# Designing a nanobody against a Flavobacteriales prolyl isomerase

This site on a peptidyl-prolyl cis-trans isomerase from Flavobacteriales mixes nonpolar valine, leucine and proline side chains with lysines, glutamines and acids. A binder has to cover the greasy surface without leaving the polar groups stripped of water and unpaired.

Target sequence: MKKLLPILMIATVFACKEPEPRRPVELKSGSFLKETVERNKQVLAAEEALIANIIAKDTANQYRESASGFWYYYEKQNDTSVYTPRPEDGVLLSYNVLTLANDTIYSADDIGLVPYVVDKQQLFPGLRNAVKLLKEGERATFLFPSSLGYGYHGDDDKIAPLTPLKSTVEILEIKKHKDSIN

Starting nanobody (VHH): EVQLVESGGGVVQPGGSLRLSCAASGFTFSDYEMHWVRQAPGKGPEWVSSITLNSLFALYADSVKGRFTISRDNSKNTLYLQMNSLRPEDTALYYCARTQGPPAGSYKNVSYLDYSSQGTLVTVSS

Modelled complex:
């Protein structure tokens, strides 16, 4: 059989002597990580500056800031309810995905209605948190830094790496998982 | 190994009914959104229906709304499609598929779905 090579490890007995911590390798690894973190901070700062300019120029809408690191305004509110989606609830979503310059990446008509089980399925991070802010029948427009969108990798289709997102999100229906079980 | 095995296809007259089943193994079925996709002869794949992991929502293509019903039994790791009022244009190879979350685009873009290569044939002919 082709797997019997127990003799091969004899030559490796003395190879361990020099793998002691080597300053060039350690410094290169640390420098690479530090450089990556600094680049990510610069990207975020630039994207937040773009968002701040959009907000400053938009006198028609009252923006709110989320502790999760995005900004939004309501287009339609539901003052007759206090319920927002909780883990394992079903929600029926309608949303679009735009650039901050209002270029459409995915339209709501193209996406269609999206059934989503809160915290049991994946959405991009900003949208996951946005859903938890909205009541049934509410619609809001969100501005997300790319780190709360599809980040460094994009979506392998129309969303390029490091793309901040604008999204109008509407919850059409909430089905409480406890009401479904009971 | 992930397996999705469809059954229940056959030949039926227009206006007839069929019930398709999809037996799932090799993964935690209750963690996945499930879908039906069909491919008619000489055409590309077409999304038919989707159901959430806990059955709270089901969605349908416009061409099948009111005629088809998707359901699942997580205790049996089985997905179903009840097809009523069948029409000749429903003739296709039917596949079940899974996803772990909504795609960035549309369910209609079947490249976002993870589905089997087998399928079950439904033929509706007068």
């Amino acid at each position: 059989m082709k797997k019997l090579l127990p003799i091969l490890m004899i030559a490796t007995v003395f190879a361990c002597k020099e793998p002691e911590p080597r300053r060039p390798v350690e410094l290169k690894s640390g420098s690479f990580l530090k450089e990556t973190v600094e680049r990510n901070k610069q990207v975020l700062a630039a994207e937040e500056a773009l968002i701040a300019n959009i907000i400053a120029k938009d006198t028609a809408n009252q923006y709110r800031e989320s502790a999760s690191g995005f900004w939004y305004y309501y287009e339609k509110q539901n003052d007759t309810s206090v319920y927002t989606p909780r883990p394992e609830d079903g929600v029926l979503l309608s949303y679009n995905v735009l650039t901050l310059a209002n270029d459409t990446i995915y339209s709501a008509d193209d996406i269609g209605l999206v059934p989503y089980v809160v915290d049991k399925q994946q959405l991009f991070p900003g949208l996951r948190n946005a859903v938890k802010l909205l009541k049934e029948g509410e619609r809001a427009t969100f501005l997300f830094p790319s780190s709360l969108g599809y980040g460094y990798h994009g979506d392998d289709d129309k969303i390029a790496p490091l793309t901040p997102l604008k999204s109008t999100v509407e919850i059409l229906e909430i089905k409480k998982h406890k009401d479904s079980i009971n | 190994e992930v397996q999705l095995v469809e059954s229940g296809g056959g030949v039926v007259q227009p206006g007839g009914s069929l019930r398709l089943s999809c037996a799932a193994s090799g993964f935690t079925f209750s963690d996945y959104e499930m879908h039906w996709v069909r491919q008619a002869p000489g055409k590309g794949p077409e999304w038919v229906s989707s159901i959430t992991l806990n059955s709270l929502f089901a969605l349908y293509a416009d061409s099948v709304k009111g005629r088809f019903t998707i359901s699942r039994d997580n205790s049996k790791n089985t997905l179903y499609l009840q097809m009523n009022s069948l029409r000749p244009e429903d003739t296709a190879l039917y596949y079940c598929a899974r996803t772990q979350g909504p795609p960035a685009g549309s369910y209609k873009n079947v490249s976002y779905l993870d589905y089997s290569s087998q399928g079950t044939l439904v033929t509706v002919s007068s």

All structures here are modeled, and every verdict on binding is calculated from them rather than measured. Numbering runs sequentially along each chain, not by an antibody scheme. Substitutions are always in the nanobody, and each trial is compared with the parent, the best design so far.

Trial 1. What does A104P do, where alanine rests against target Y106, Y150 and D155? Prediction: The rank is about the same, and the parent stays. Proline keeps only the D155 contact, suggesting that touching the two tyrosines adds little here.

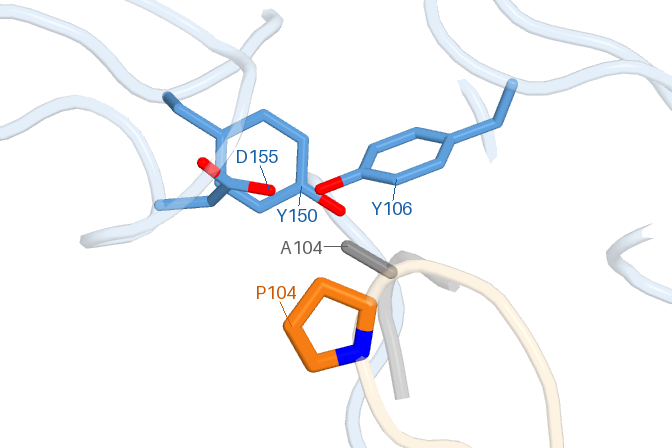
A104P beside target Y106, Y150 and D155, with the old side chain gray, the new one orange and target residues blue. Here and below, any dashes link polar atoms that lie close in one sampled model; the description keeps to bonds found in a majority of the models.

Trial 2. How do L53D and F57W fare together? L53 touches target V117, K120 and Q121, while F57 covers target G90, V91, L92, P115, E173 and K175. Prediction: The pair ranks far lower, with no reliable placement on the target. Burying a charge or crowding in a larger ring could each be responsible.

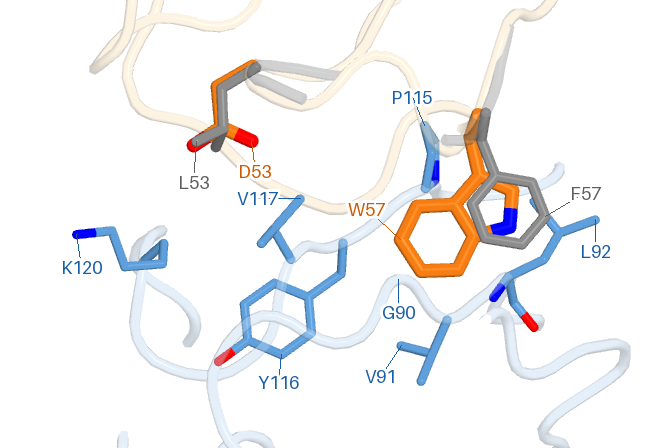
L53D and F57W laid onto the parent's pose, near target L92, P115, V117 and K120.

Trial 3. What if F57K replaces that same ring while Y112N removes a tyrosine hydrogen-bonded to target D157? Prediction: The calculation strongly disfavors the variant and finds no convincing pose. Lysine probably suits the nonpolar patch poorly, though the loss of the tyrosine may also count.

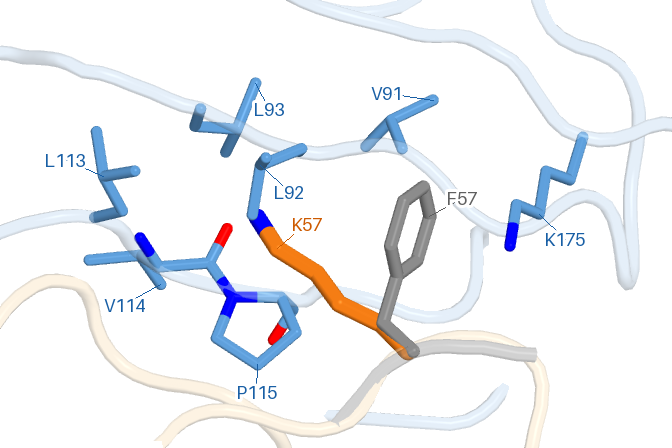
F57K laid onto the parent's pose, near target V91, L92, P115 and K175.

Trial 4. What about F57Y together with L56N, at a leucine that touches target K175 and hydrogen-bonds to it through the backbone? Prediction: This design is predicted to bind far worse, and its placement is uncertain. Both substitutions add polar groups that may be costly to bury, but their effects cannot be separated.

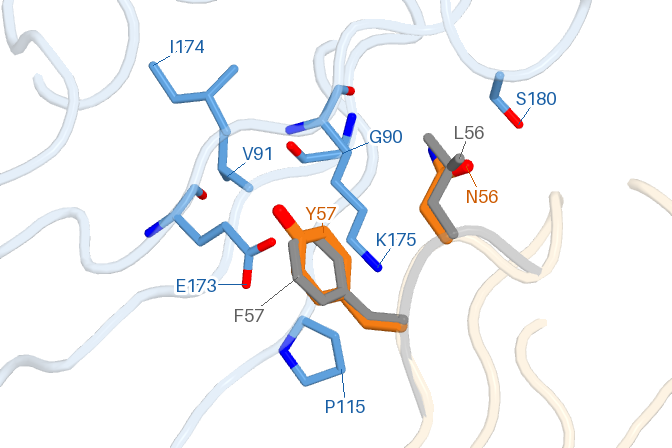
L56N and F57Y laid onto the parent's pose, near target G90, P115, E173 and K175.

Trial 5. What follows from L53F and Q100G? L53 sits against target V117, K120 and Q121, and Q100 shares a backbone hydrogen bond with target Q122. Prediction: The variant ranks far lower and lacks a dependable pose. The ring may be too bulky, or glycine may loosen the CDR3 loop.

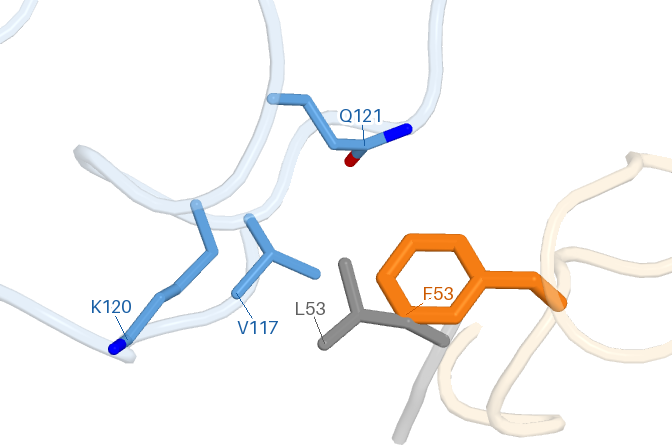
L53F beside target V117, K120 and Q121.

Trial 6. What does Y107I do, where the tyrosine leans on target P115? Prediction: Predicted affinity is essentially unchanged, and the parent stays. I107 gives up that contact but makes a backbone hydrogen bond with target I111, while nanobody L59 reaches target L92. The gains and the loss plausibly cancel.

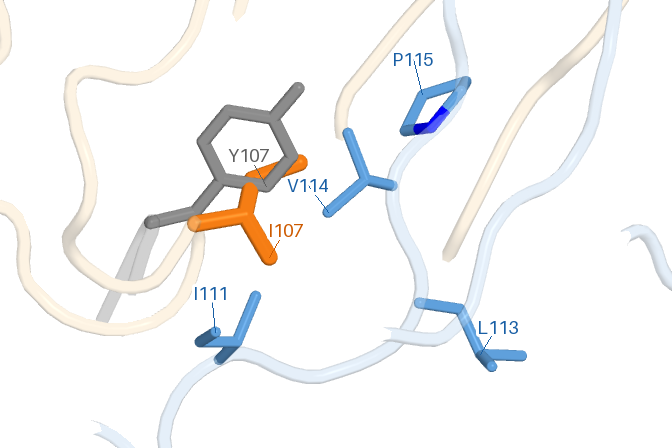
Y107I beside target I111, L113, V114 and P115.

Trial 7. How does N54F fare, replacing an asparagine that touches target V117 and hydrogen-bonds to the backbone of target E88? Prediction: It ranks higher and becomes the parent. The ring lies against target E88, V117, K120 and H177. This broader cover apparently outweighs the loss of asparagine's hydrogen bond and of three other contacts: nanobody E33, T52 and Q100 with target Q121, V117 and Q122, respectively.

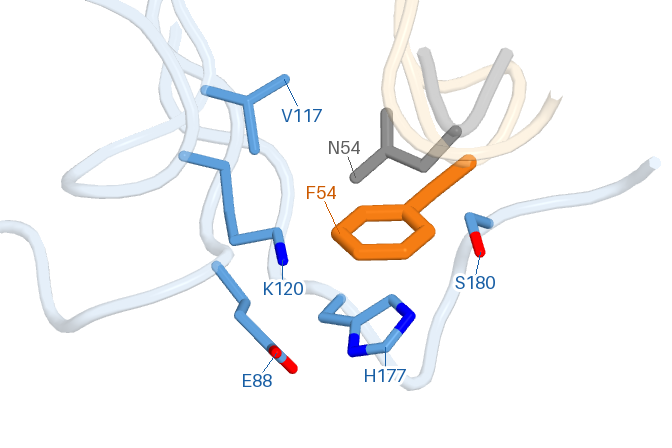
N54F beside target E88, V117, K120 and H177.

Trial 8. What does A104P do in this parent, where alanine touches target Y150 and D155? Prediction: The rank hardly moves, and alanine is retained. Proline only grazes target Y106 and D155, again suggesting that this contact matters little.

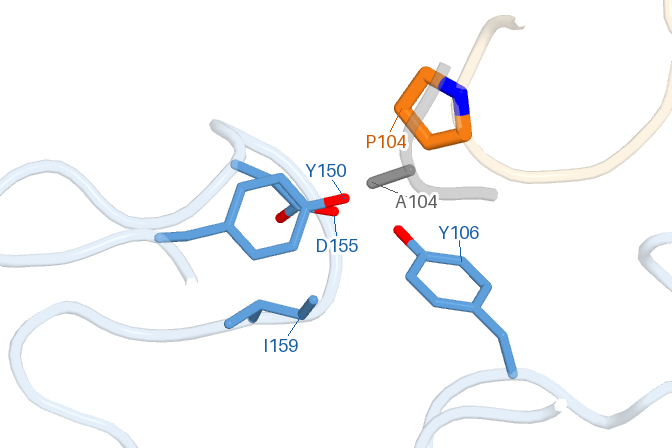
A104P beside target Y106, Y150, D155 and I159.

Trial 9. What comes of Q100V with K108Y? Q100 now only brushes target K120, Q121 and Q122, and K108 has no lasting contact. Prediction: The pair is disfavored by the calculation. Y108 meets target G112 and hydrogen-bonds to the backbone of target L113. However, V100 holds no contact and nanobody D31 loses its salt bridge to target K120, which may outweigh the gain.

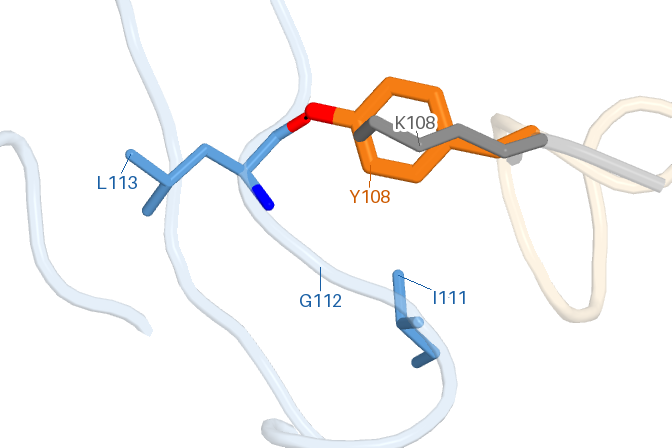
K108Y beside target I111, G112 and L113.

Trial 10. What does Q100V do alone at that lightly engaged glutamine? Prediction: Predicted affinity is lower. Valine finds no steady partner. Nanobody E33 regains its hydrogen bond to target Q121, but P102 leaves target L123 and A104 leaves target Y150 and D155. A β-branched residue may distort the loop.

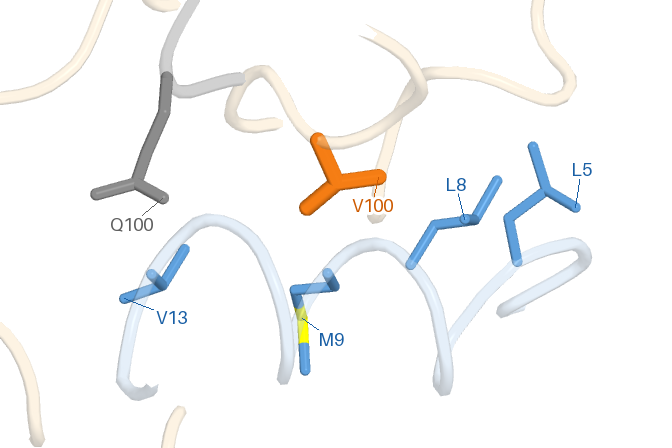
Q100V, with the parent laid onto the new pose and target L5, L8, M9 and V13 drawn.

Trial 11. What if Q100R replaces that glutamine while S55G removes a serine with no regular target contact? Prediction: The design ranks far lower and cannot be placed reliably. Arginine might repel target K120, or glycine might make the CDR2 loop too flexible.

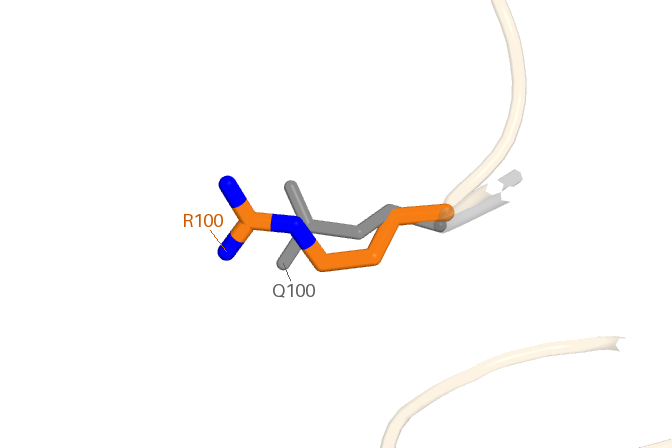
Q100R laid onto the parent's pose, with no target residue close enough to draw.

Trial 12. How does K108Y fare alone, replacing a lysine that holds no target contact? Prediction: It is predicted to bind worse. Unlike in trial 9, the tyrosine does not settle against the target. The contacts do not explain the decline.

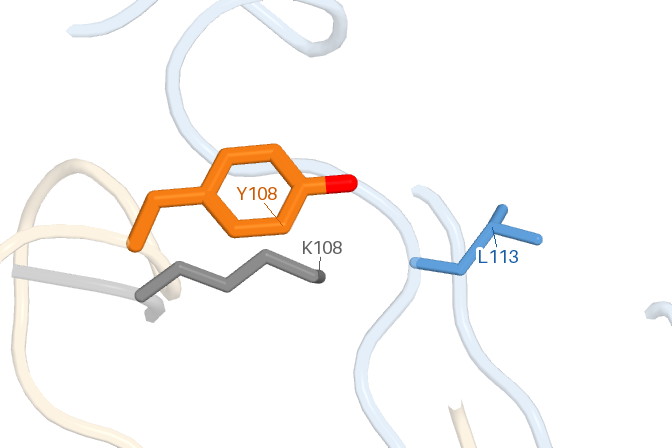
K108Y beside target L113.

Trial 13. What does F54D do, where the ring covers target E88, V117, K120 and H177? Prediction: It is predicted to destabilize the complex greatly, leaving no trustworthy pose. Aspartate gives up the ring's surface and, unlike the original asparagine, probably repels E88.

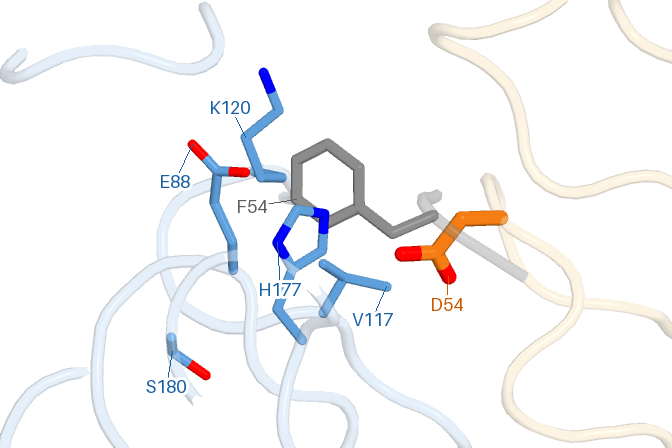
F54D beside target E88, V117, K120 and H177.

Trial 14. What about Y107E, where tyrosine now rests on target V114 and P115 and shares a backbone hydrogen bond with target I111? Prediction: It ranks far lower, with its placement unresolved. Since isoleucine is tolerated in trial 6, the likely problem is a charge against nonpolar surface.

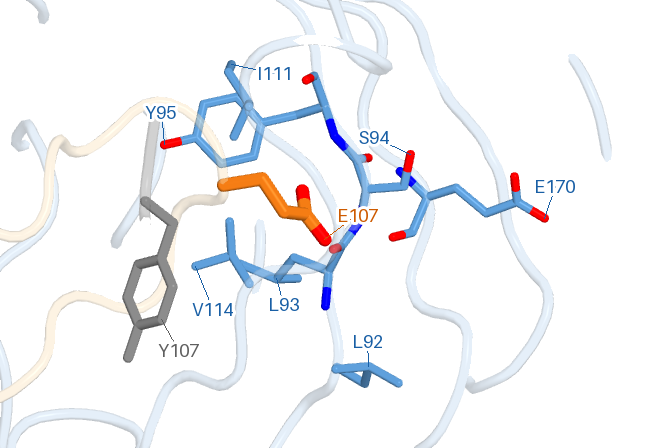
Y107E laid onto the parent's pose, near target L92, Y95, I111 and V114.

Trial 15. What does L56V do, where leucine touches target H177 and its backbone hydrogen-bonds to target K175? Prediction: The calculation strongly disfavors it and yields no secure pose. Valine is also nonpolar, so its shorter reach or its branching next to the backbone is the probable cause.

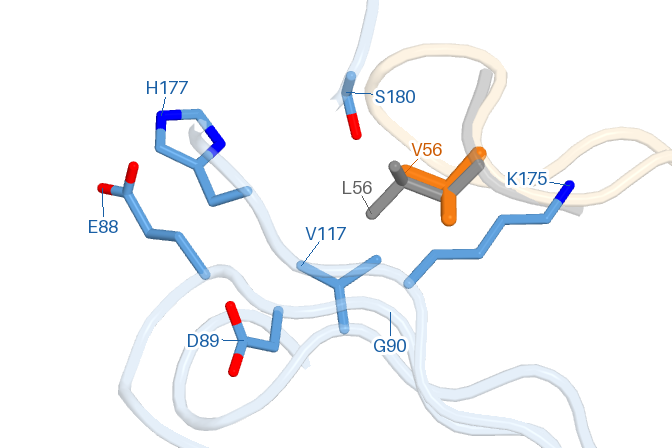
L56V beside target E88, G90, K175 and H177.

Trial 16. How do G101P and Y107L fare together? G101 skims target Q121 and Q122, while Y107 engages target I111, V114 and P115. Prediction: The pair ranks lower. The pose shifts, with P101 grazing Q122 and L107 keeping only P115. Nanobody S106 gains contact and a hydrogen bond with target I111, but P102 loses target V114 and L123, and A104 loses target Y150. Either substitution could be reseating the loop.

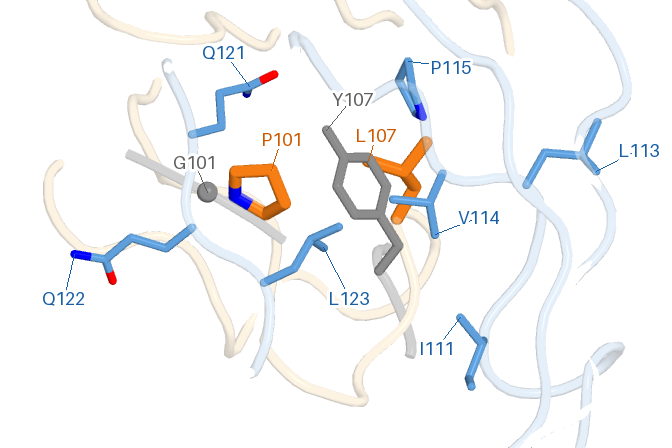
G101P and Y107L beside target I111, V114, P115, Q121 and Q122.

Trial 17. What does L53F do alone, where leucine lies against target K120 and Q121? Prediction: Predicted affinity is far lower, and no clear pose emerges. The ring probably does not fit, which could also account for trial 5, although that parent differs.

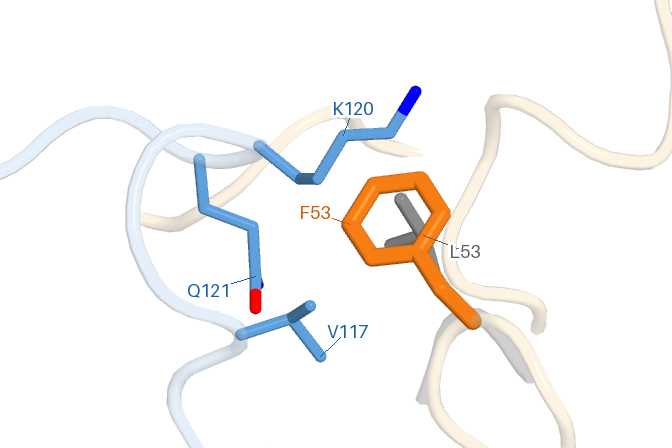
L53F beside target V117, K120 and Q121.

Trial 18. What comes of K108Y with N109D, where neither original residue has a lasting target contact? Prediction: The pair ranks far higher and becomes the parent. Y108 lies on target G112 and hydrogen-bonds to the backbone of target L113. Nanobody E33 regains its hydrogen bond to target Q121, and Q100 rests on target Q122 with their backbone bond restored. D109 itself has no steady contact, yet it is the only difference from trial 12, so it may help position the loop that presents Y108. N109D alone is untested.

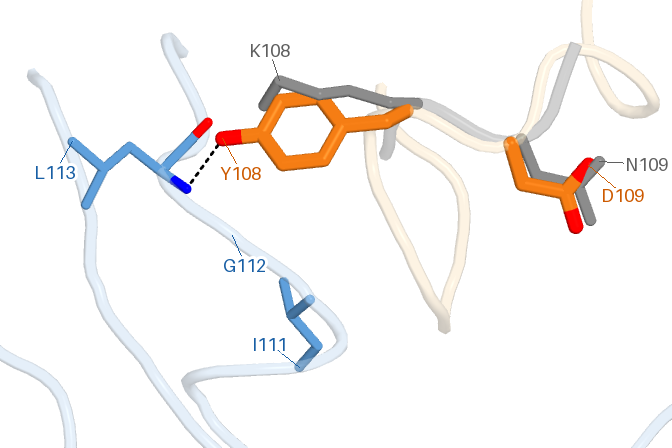
K108Y and N109D beside target I111, G112 and L113.

The best design carries N54F, K108Y and N109D. Its interface is confidently modeled, and it is predicted to bind far better than the start.

Final sequence: EVQLVESGGGVVQPGGSLRLSCAASGFTFSDYEMHWVRQAPGKGPEWVSSITLFSLFALYADSVKGRFTISRDNSKNTLYLQMNSLRPEDTALYYCARTQGPPAGSYYDVSYLDYSSQGTLVTVSS

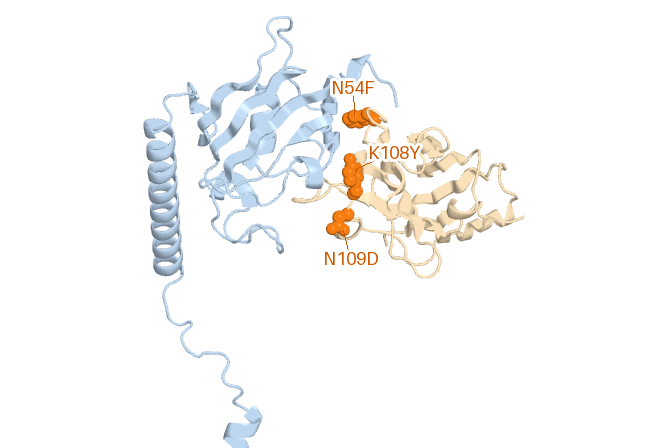
The final complex, with the target pale blue, the nanobody pale orange and the side chains changed by N54F, K108Y and N109D as orange spheres.

What does this target want from a binder? The predictions favor a closely fitted nonpolar CDR2: F57 over the patch around target V91, L92 and P115, F54 across target E88, V117, K120 and H177, and leucines at 53 and 56. Shape appears to matter as much as greasiness, since L53F and L56V each rank far lower.

In CDR3, they favor P102 and Y107 over target V114, P115 and L123, glutamine at 100 against target Q122, and Y108 accompanied by D109. Hydrogen bonds to the target backbone at D110, I111, L113 and Q122 line this loop, while nanobody D31 and E33 pair with target K120 and Q121. Nanobody position 104 tolerates proline, and 107 tolerates isoleucine in the starting design.

The predictions argue against acids at nanobody positions 54 and 107, valine at 100, and Y108 without D109. Every variant replacing F57 also ranks far lower, though each carries a second substitution.